Mutating a nanobody against a Vibrio DUF3168 protein

The starting design was a nanobody that lay across the strands and neighbouring loops of its target, a DUF3168 domain-containing protein from Vibrio. All structures and binding effects described here were computed, not measured.

Target sequence: MALTLVHDKFKALLDTTTGGSAYPVYIPRNASYPAYAFAQDALSRDIDSRLRVTSISTHSFTVFVAHEEYAQCHAAAQALLNKLDQHSDSDFALVLVEDCQDGFDPDMMVYTKTLTITMKHKEQ

Starting design: EVQLVESGGGLVQAGGSLGLSCSASGLKFRLSDFGWYRQAPGKQREFVARINIDGSTNYADTVKGRFTISRDNAKNTVYLQMNSLKPEDTAVYYCSSRMLYTETYWGQGTLVTVSS

Numbering runs sequentially along each chain, without an antibody scheme. In the binder's CDR1 loop, Lys28 paired with target Asp41, and Leu31 lay against target Phe64. In CDR3, Arg98 faced an acidic target loop, while Leu100 and Tyr101 also gathered around Phe64.

The first design changed binder leucine 100 to arginine and tyrosine 101 to asparagine. Leu100 had rested on target Tyr26 and Phe64. Tyr101 had hydrogen-bonded to the backbone of target Val25 and Ile27 and nestled among Ile27, Ala37, Phe64, Asp105, Met108 and Thr112. The pair was predicted to destabilize the complex greatly. No reliable pose emerged, perhaps because polar side chains suited this largely hydrophobic patch poorly.

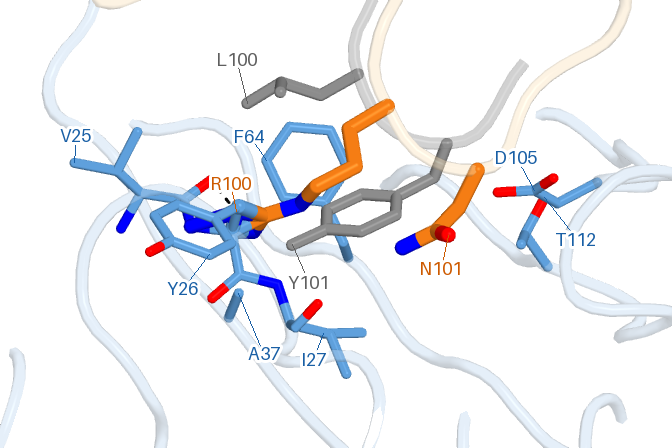
Leucine 100 to arginine and tyrosine 101 to asparagine near target Tyr26, Ile27 and Phe64, with old side chains gray, new ones orange and target residues blue. Here and below, any dashes link polar atoms that lie close in one sampled model; a bond that most other predictions lack is treated as absent in the text.

The next design changed lysine 28 to threonine and tyrosine 101 to phenylalanine. Lys28 had contacted target Asp41, Thr62 and Thr116, while the Tyr101 hydroxyl reached the target backbone. Together the mutations were expected to impair binding severely, and the binder's position became uncertain. Losing the charge, the hydroxyl or both could explain this.

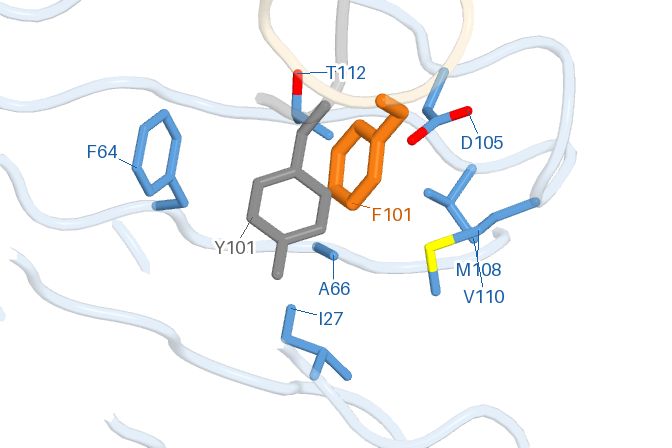
Tyrosine 101 to phenylalanine, laid onto the earlier design's pose, near target Ile27, Phe64 and Met108.

Another design changed arginine 98 to glutamine and threonine 102 to serine. Arg98 had formed salt bridges with target Asp105 and Asp107, and Thr102 had grazed target Phe104 and Pro106. Predicted affinity was about the same, so the starting design was kept. Both new residues made only glancing contacts, suggesting that the arginine's salt bridges offered little net benefit.

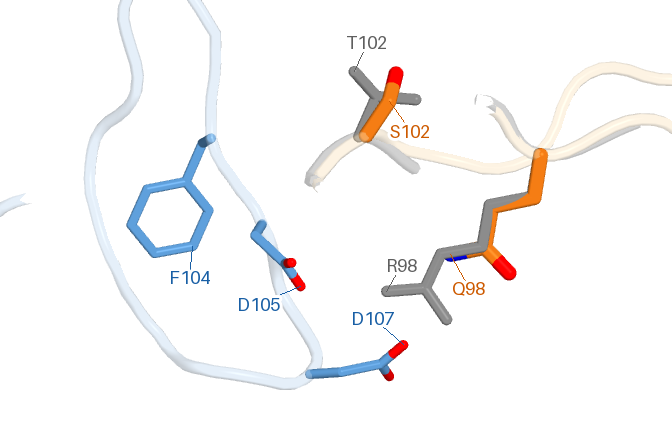
Arginine 98 to glutamine and threonine 102 to serine beside target Phe104, Asp105 and Asp107.

Leucine 100 to isoleucine reshaped the side chain resting on target Tyr26 and Phe64. When it was introduced, the modelled complex was weaker. The pose was uncertain, but since these isomers are similarly hydrophobic, shape probably mattered.

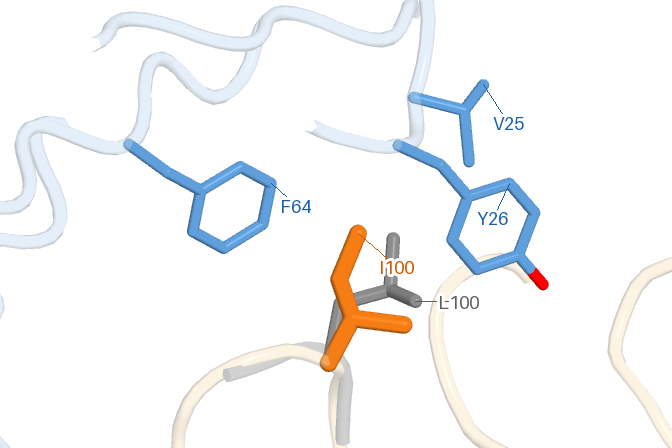
Leucine 100 to isoleucine beside target Val25, Tyr26 and Phe64.

Arginine 30 to leucine came with threonine 102 to asparagine. Arg30 had only brushed target Asp41 and Ala42, as Thr102 had target Phe104 and Pro106. This design was predicted to associate far more readily than the start and became the best design so far, with both mutations carried forward. Leu30 packed against target Asp41, and Asn102 hydrogen-bonded to target Thr114. Binder Met99 also settled on target Phe64, and binder Glu103 formed a backbone-to-backbone hydrogen bond with target Phe104. Both loops seemed better seated, though neither mutation could be credited alone.

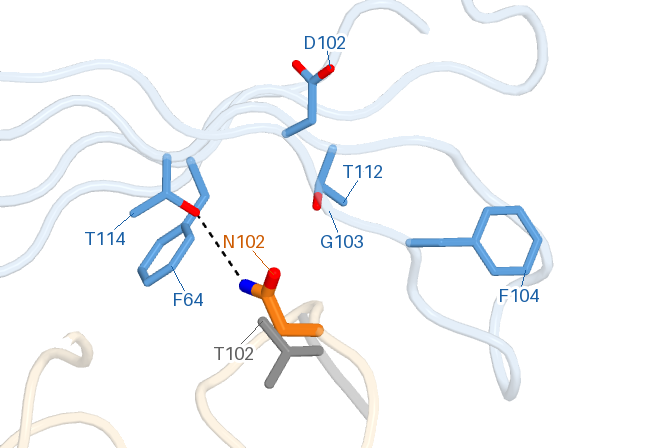
Threonine 102 to asparagine near target Phe64, Phe104 and Thr114.

Leucine 31 to phenylalanine enlarged a residue lying against target Ala39, Thr62 and Phe64. The computed outcome was a much less stable complex, with no dependable pose. The rigid ring may have been too bulky for the space leucine filled.

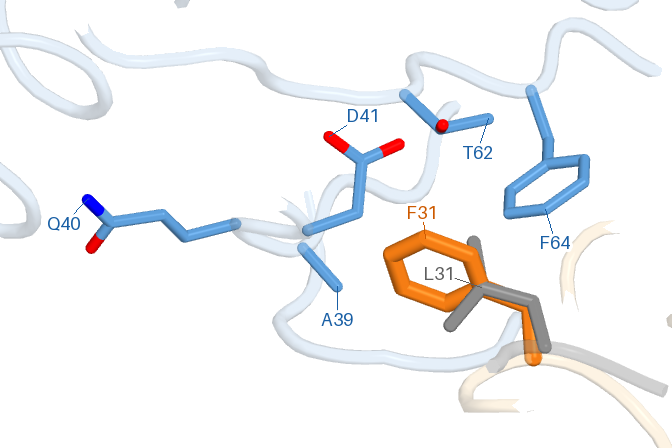
Leucine 31 to phenylalanine among target Ala39, Thr62 and Phe64.

Arginine 98 to lysine kept the positive charge that had paired with target Asp105 and Asp107. By prediction it improved binding, and this became the best design so far, now carrying Leu30, Lys98 and Asn102. Lys98 bridged only to Asp105, and Asn102 lost its hydrogen bond to target Thr114. These contacts did not explain the gain.

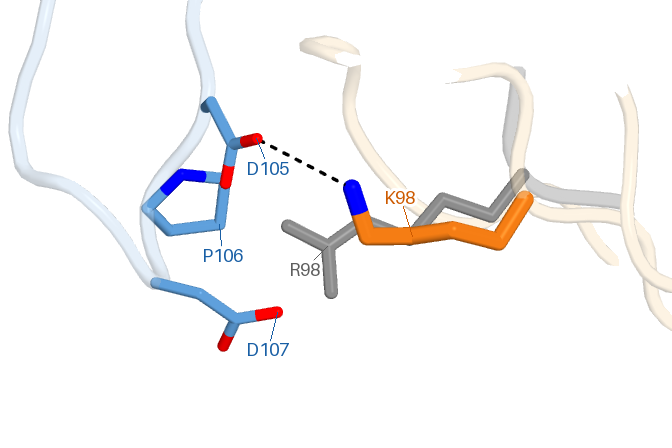
Arginine 98 to lysine beside target Asp105, Pro106 and Asp107.

Leucine 30 to glutamate replaced a side chain that now rested on target Asp41 and Ala42. The change sharply decreased the binder's predicted affinity and left its placement unclear. Repulsion between the new carboxylate and Asp41 was a plausible cause.

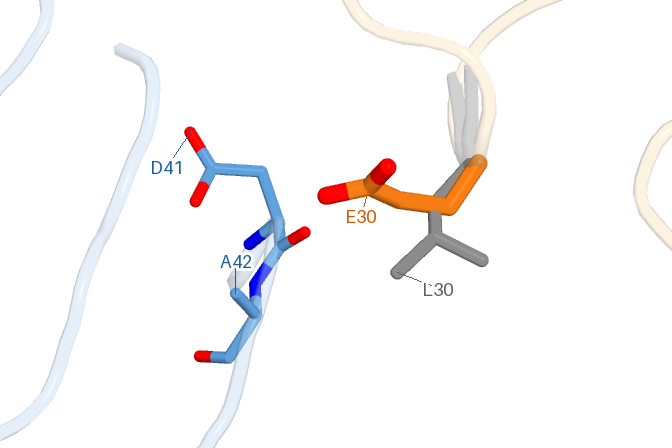
Leucine 30 to glutamate, laid onto the earlier design's pose, beside target Asp41 and Ala42.

Leucine 31 to isoleucine moved the branch point of a side chain touching target Ala39, Asp41, Thr62 and Phe64. With it, the modelled complex was much weaker. Ile31 kept those contacts except Ala39. Elsewhere, binder Tyr101 stopped packing against target Thr112, and binder Glu103 lost its backbone bond to target Phe104. Binder Lys28, Lys98 and Leu100 gained interactions with target Thr62, Asp107 and Val25, respectively, but these apparently could not offset a poorer overall fit.

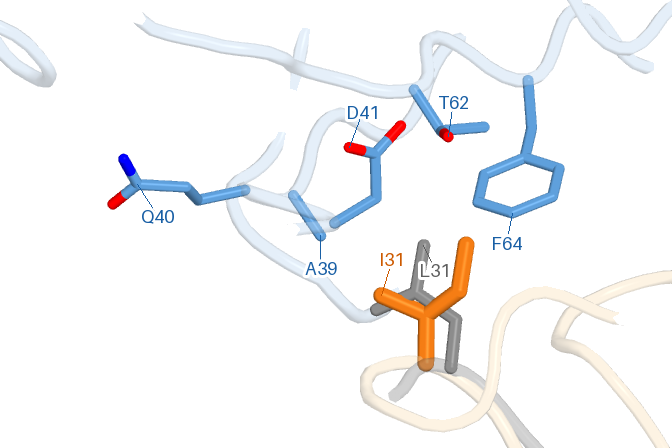
Leucine 31 to isoleucine among target Ala39, Asp41, Thr62 and Phe64.

Tyrosine 101 to phenylalanine was then paired with glutamate 103 to proline. Both old residues had hydrogen-bonded to the target backbone, Tyr101 at Val25 and Ile27, and Glu103 at Phe104. The design was predicted to associate far less readily, and no trustworthy pose was found. Phenylalanine lacks the hydroxyl and proline lacks a backbone amide hydrogen, so either could have broken these links.

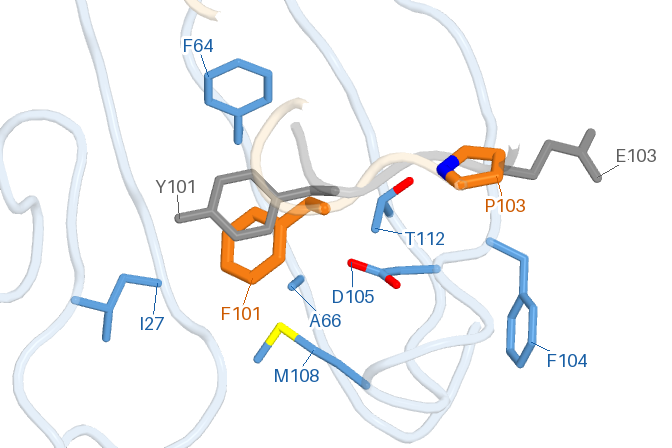
Tyrosine 101 to phenylalanine and glutamate 103 to proline near target Ile27, Phe64 and Phe104.

The next design changed lysine 98 to arginine and leucine 100 to phenylalanine. Lys98 had paired with target Asp105, and Leu100 had lain on target Tyr26 and Phe64. The mutations strongly destabilized the computed complex, leaving its geometry uncertain. Arginine had already fared worse than lysine, and the larger ring may have added crowding.

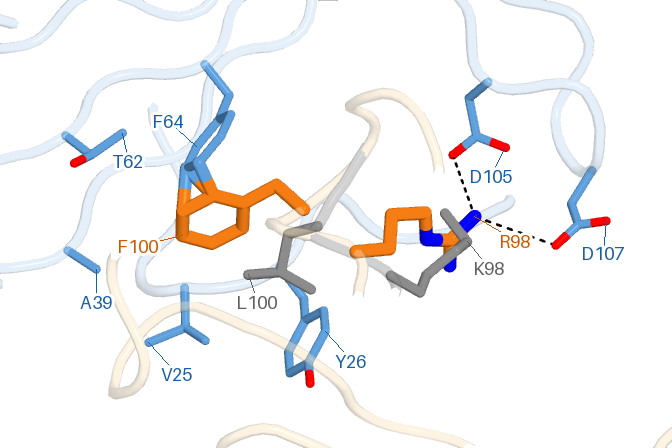
Lysine 98 to arginine and leucine 100 to phenylalanine near target Tyr26, Phe64 and Asp105.

Methionine 99 to leucine came with glutamate 103 to proline. Met99 had leaned on target Phe64, and Glu103 had bonded to the backbone of target Phe104. The pair was expected to impair binding greatly. Without a reliable pose the cause stayed open, though either leucine's shorter reach or proline's constrained backbone could have contributed.

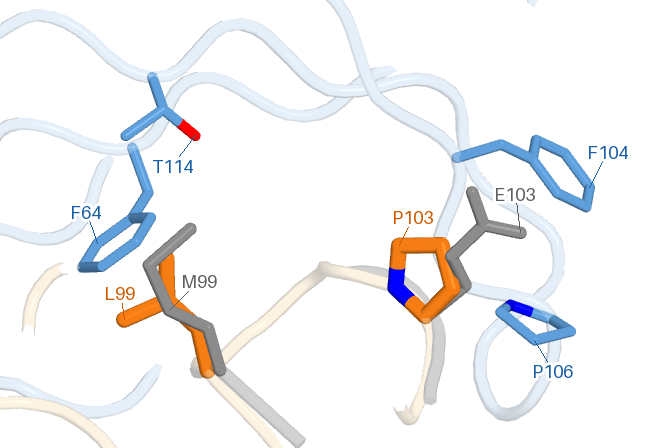
Methionine 99 to leucine and glutamate 103 to proline near target Phe64, Phe104 and Pro106.

Lysine 98 to histidine was combined with asparagine 102 to glutamate. Lys98 had bridged to target Asp105, while Asn102 had lightly touched target Phe64, Gly103 through Pro106, Thr112 and Thr114. Predicted affinity fell steeply, and the binder could not be placed with confidence. Histidine is mostly neutral, so the pair probably made CDR3 too negative for the acidic loop opposite.

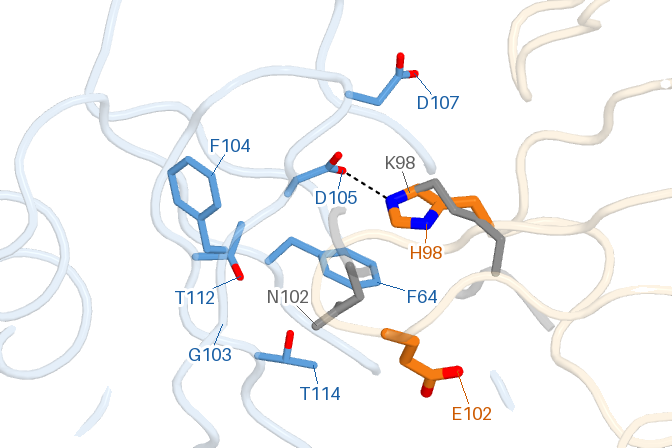
Lysine 98 to histidine and asparagine 102 to glutamate near target Asp105, Asp107 and Thr114.

Asparagine 102 to glycine removed the side chain from that same lightly touching position. When it was introduced, the predicted complex was far weaker. Gly102 brushed only target Phe104, Asp105 and Pro106. Binder Met99 left target Phe64, Tyr101 lost its backbone hydrogen bond to target Thr112, and Lys28 shifted its packing from target Asp41 to Thr62. New contacts with target Asp107 and Val25 did not compensate. Asparagine may have braced a loop that glycine left too flexible.

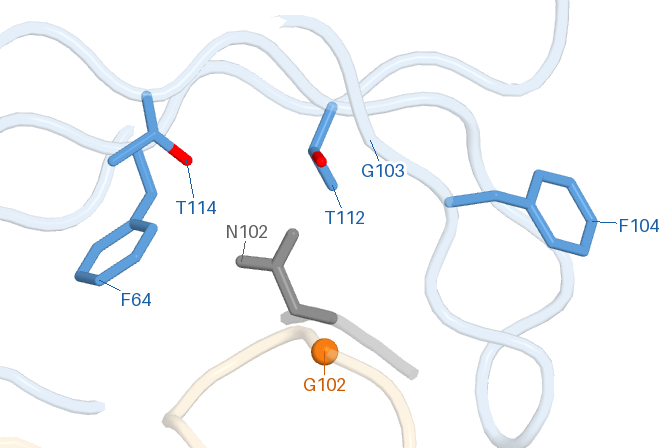
Asparagine 102 to glycine near target Phe64, Phe104, Thr112 and Thr114.

Another design changed tyrosine 101 to serine and asparagine 102 to phenylalanine. Tyr101 had filled the space among target Ile27, Phe64 and Met108, with Asn102 skimming the adjacent strands. This design was computed to associate much less readily and had no convincing pose. Serine likely left a cavity, and phenylalanine may have crowded the neighbouring site.

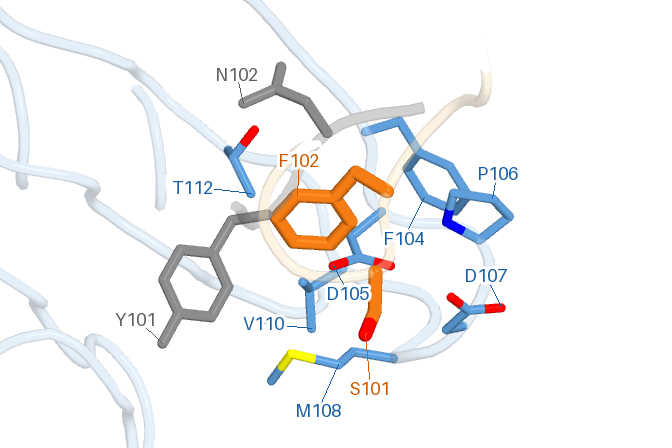
Tyrosine 101 to serine and asparagine 102 to phenylalanine, laid onto the earlier design's pose, near target Phe104, Met108 and Thr112.

Tyrosine 101 to asparagine and asparagine 102 to glutamine altered the same residues, both of which had bordered target Phe64 and Thr112. The predicted outcome was a greatly destabilized complex. Its contacts were uncertain, but a short amide at 101 seemed unlikely to replace both the ring's packing and the hydroxyl's reach.

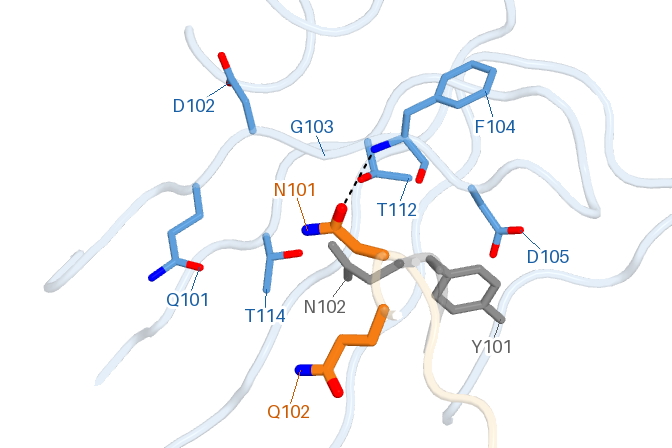
Tyrosine 101 to asparagine and asparagine 102 to glutamine near target Phe104, Thr112 and Thr114.

Leucine 31 to glutamine was paired with tyrosine 101 to asparagine. The old residues had met target Phe64 from CDR1 and CDR3, respectively. The mutations were expected to impair binding severely, and no clear pose emerged. Making both side chains small or polar probably stripped hydrophobic cover from Phe64, though their effects could not be separated.

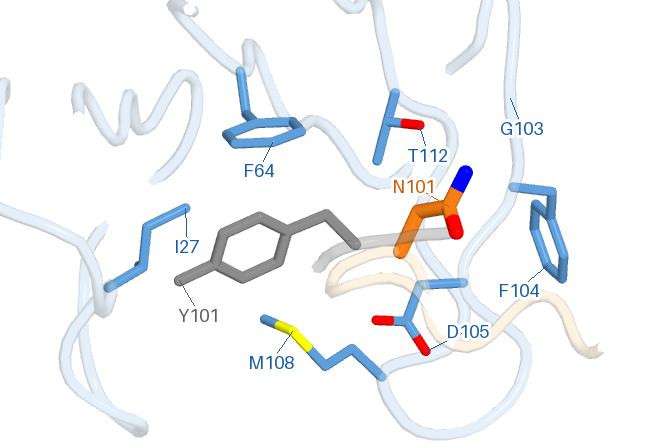
Tyrosine 101 to asparagine, laid onto the earlier design's pose, near target Ile27, Phe64 and Met108.

Isoleucine 53 to serine changed a CDR2 residue that had just grazed target Tyr26. It greatly decreased the binder's predicted affinity and left the pose unresolved. So faint a contact did not explain the loss, although isoleucine may have supported the neighbouring loops.

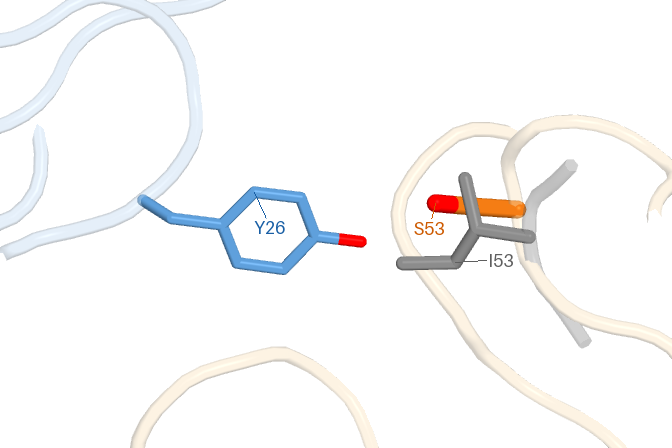
Isoleucine 53 to serine beside target Tyr26.

The best design overall carried arginine 30 to leucine, arginine 98 to lysine and threonine 102 to asparagine. It was predicted to bind far better than the start, with moderate confidence in its modelled interface.

Final design: EVQLVESGGGLVQAGGSLGLSCSASGLKFLLSDFGWYRQAPGKQREFVARINIDGSTNYADTVKGRFTISRDNAKNTVYLQMNSLKPEDTAVYYCSSKMLYNETYWGQGTLVTVSS

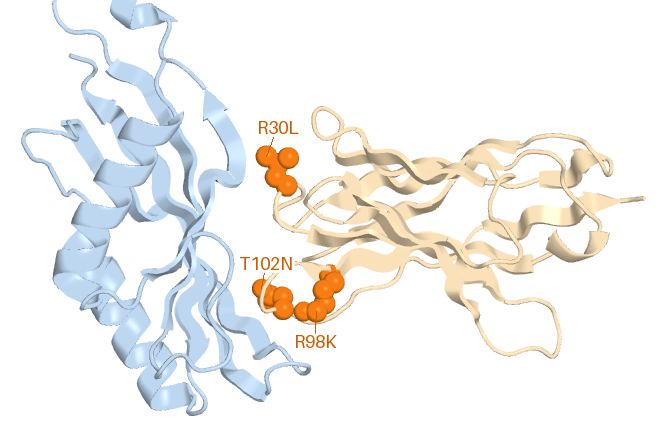
The whole final complex, with the target pale blue, the binder pale orange and side chains that differ from the start as orange spheres.

For this target, the predictions favored a closely fitted hydrophobic cluster around its Phe64, supplied by binder Leu31, Met99, Leu100 and Tyr101. Leucine was preferred to isoleucine at both 31 and 100, and designs with phenylalanine at either fared poorly. Tyrosine at 101 offered a ring for packing and a hydroxyl for the target backbone. Every design that replaced it did far worse, although each also carried another mutation.

Around that cluster, the predictions favored leucine at binder position 30, lysine at 98 facing target Asp105, asparagine at 102 and isoleucine at 53. The best design also kept Lys28 paired with target Asp41 and the backbone of Glu103 bonded to target Phe104, though neither position was tested alone. The predictions argued against negative charge near the target's aspartates, polar replacements within the cluster, glycine at 102 and, less certainly, proline at 103. Extra salt bridges did not guarantee a better design, and a light contact did not make a residue safe to replace.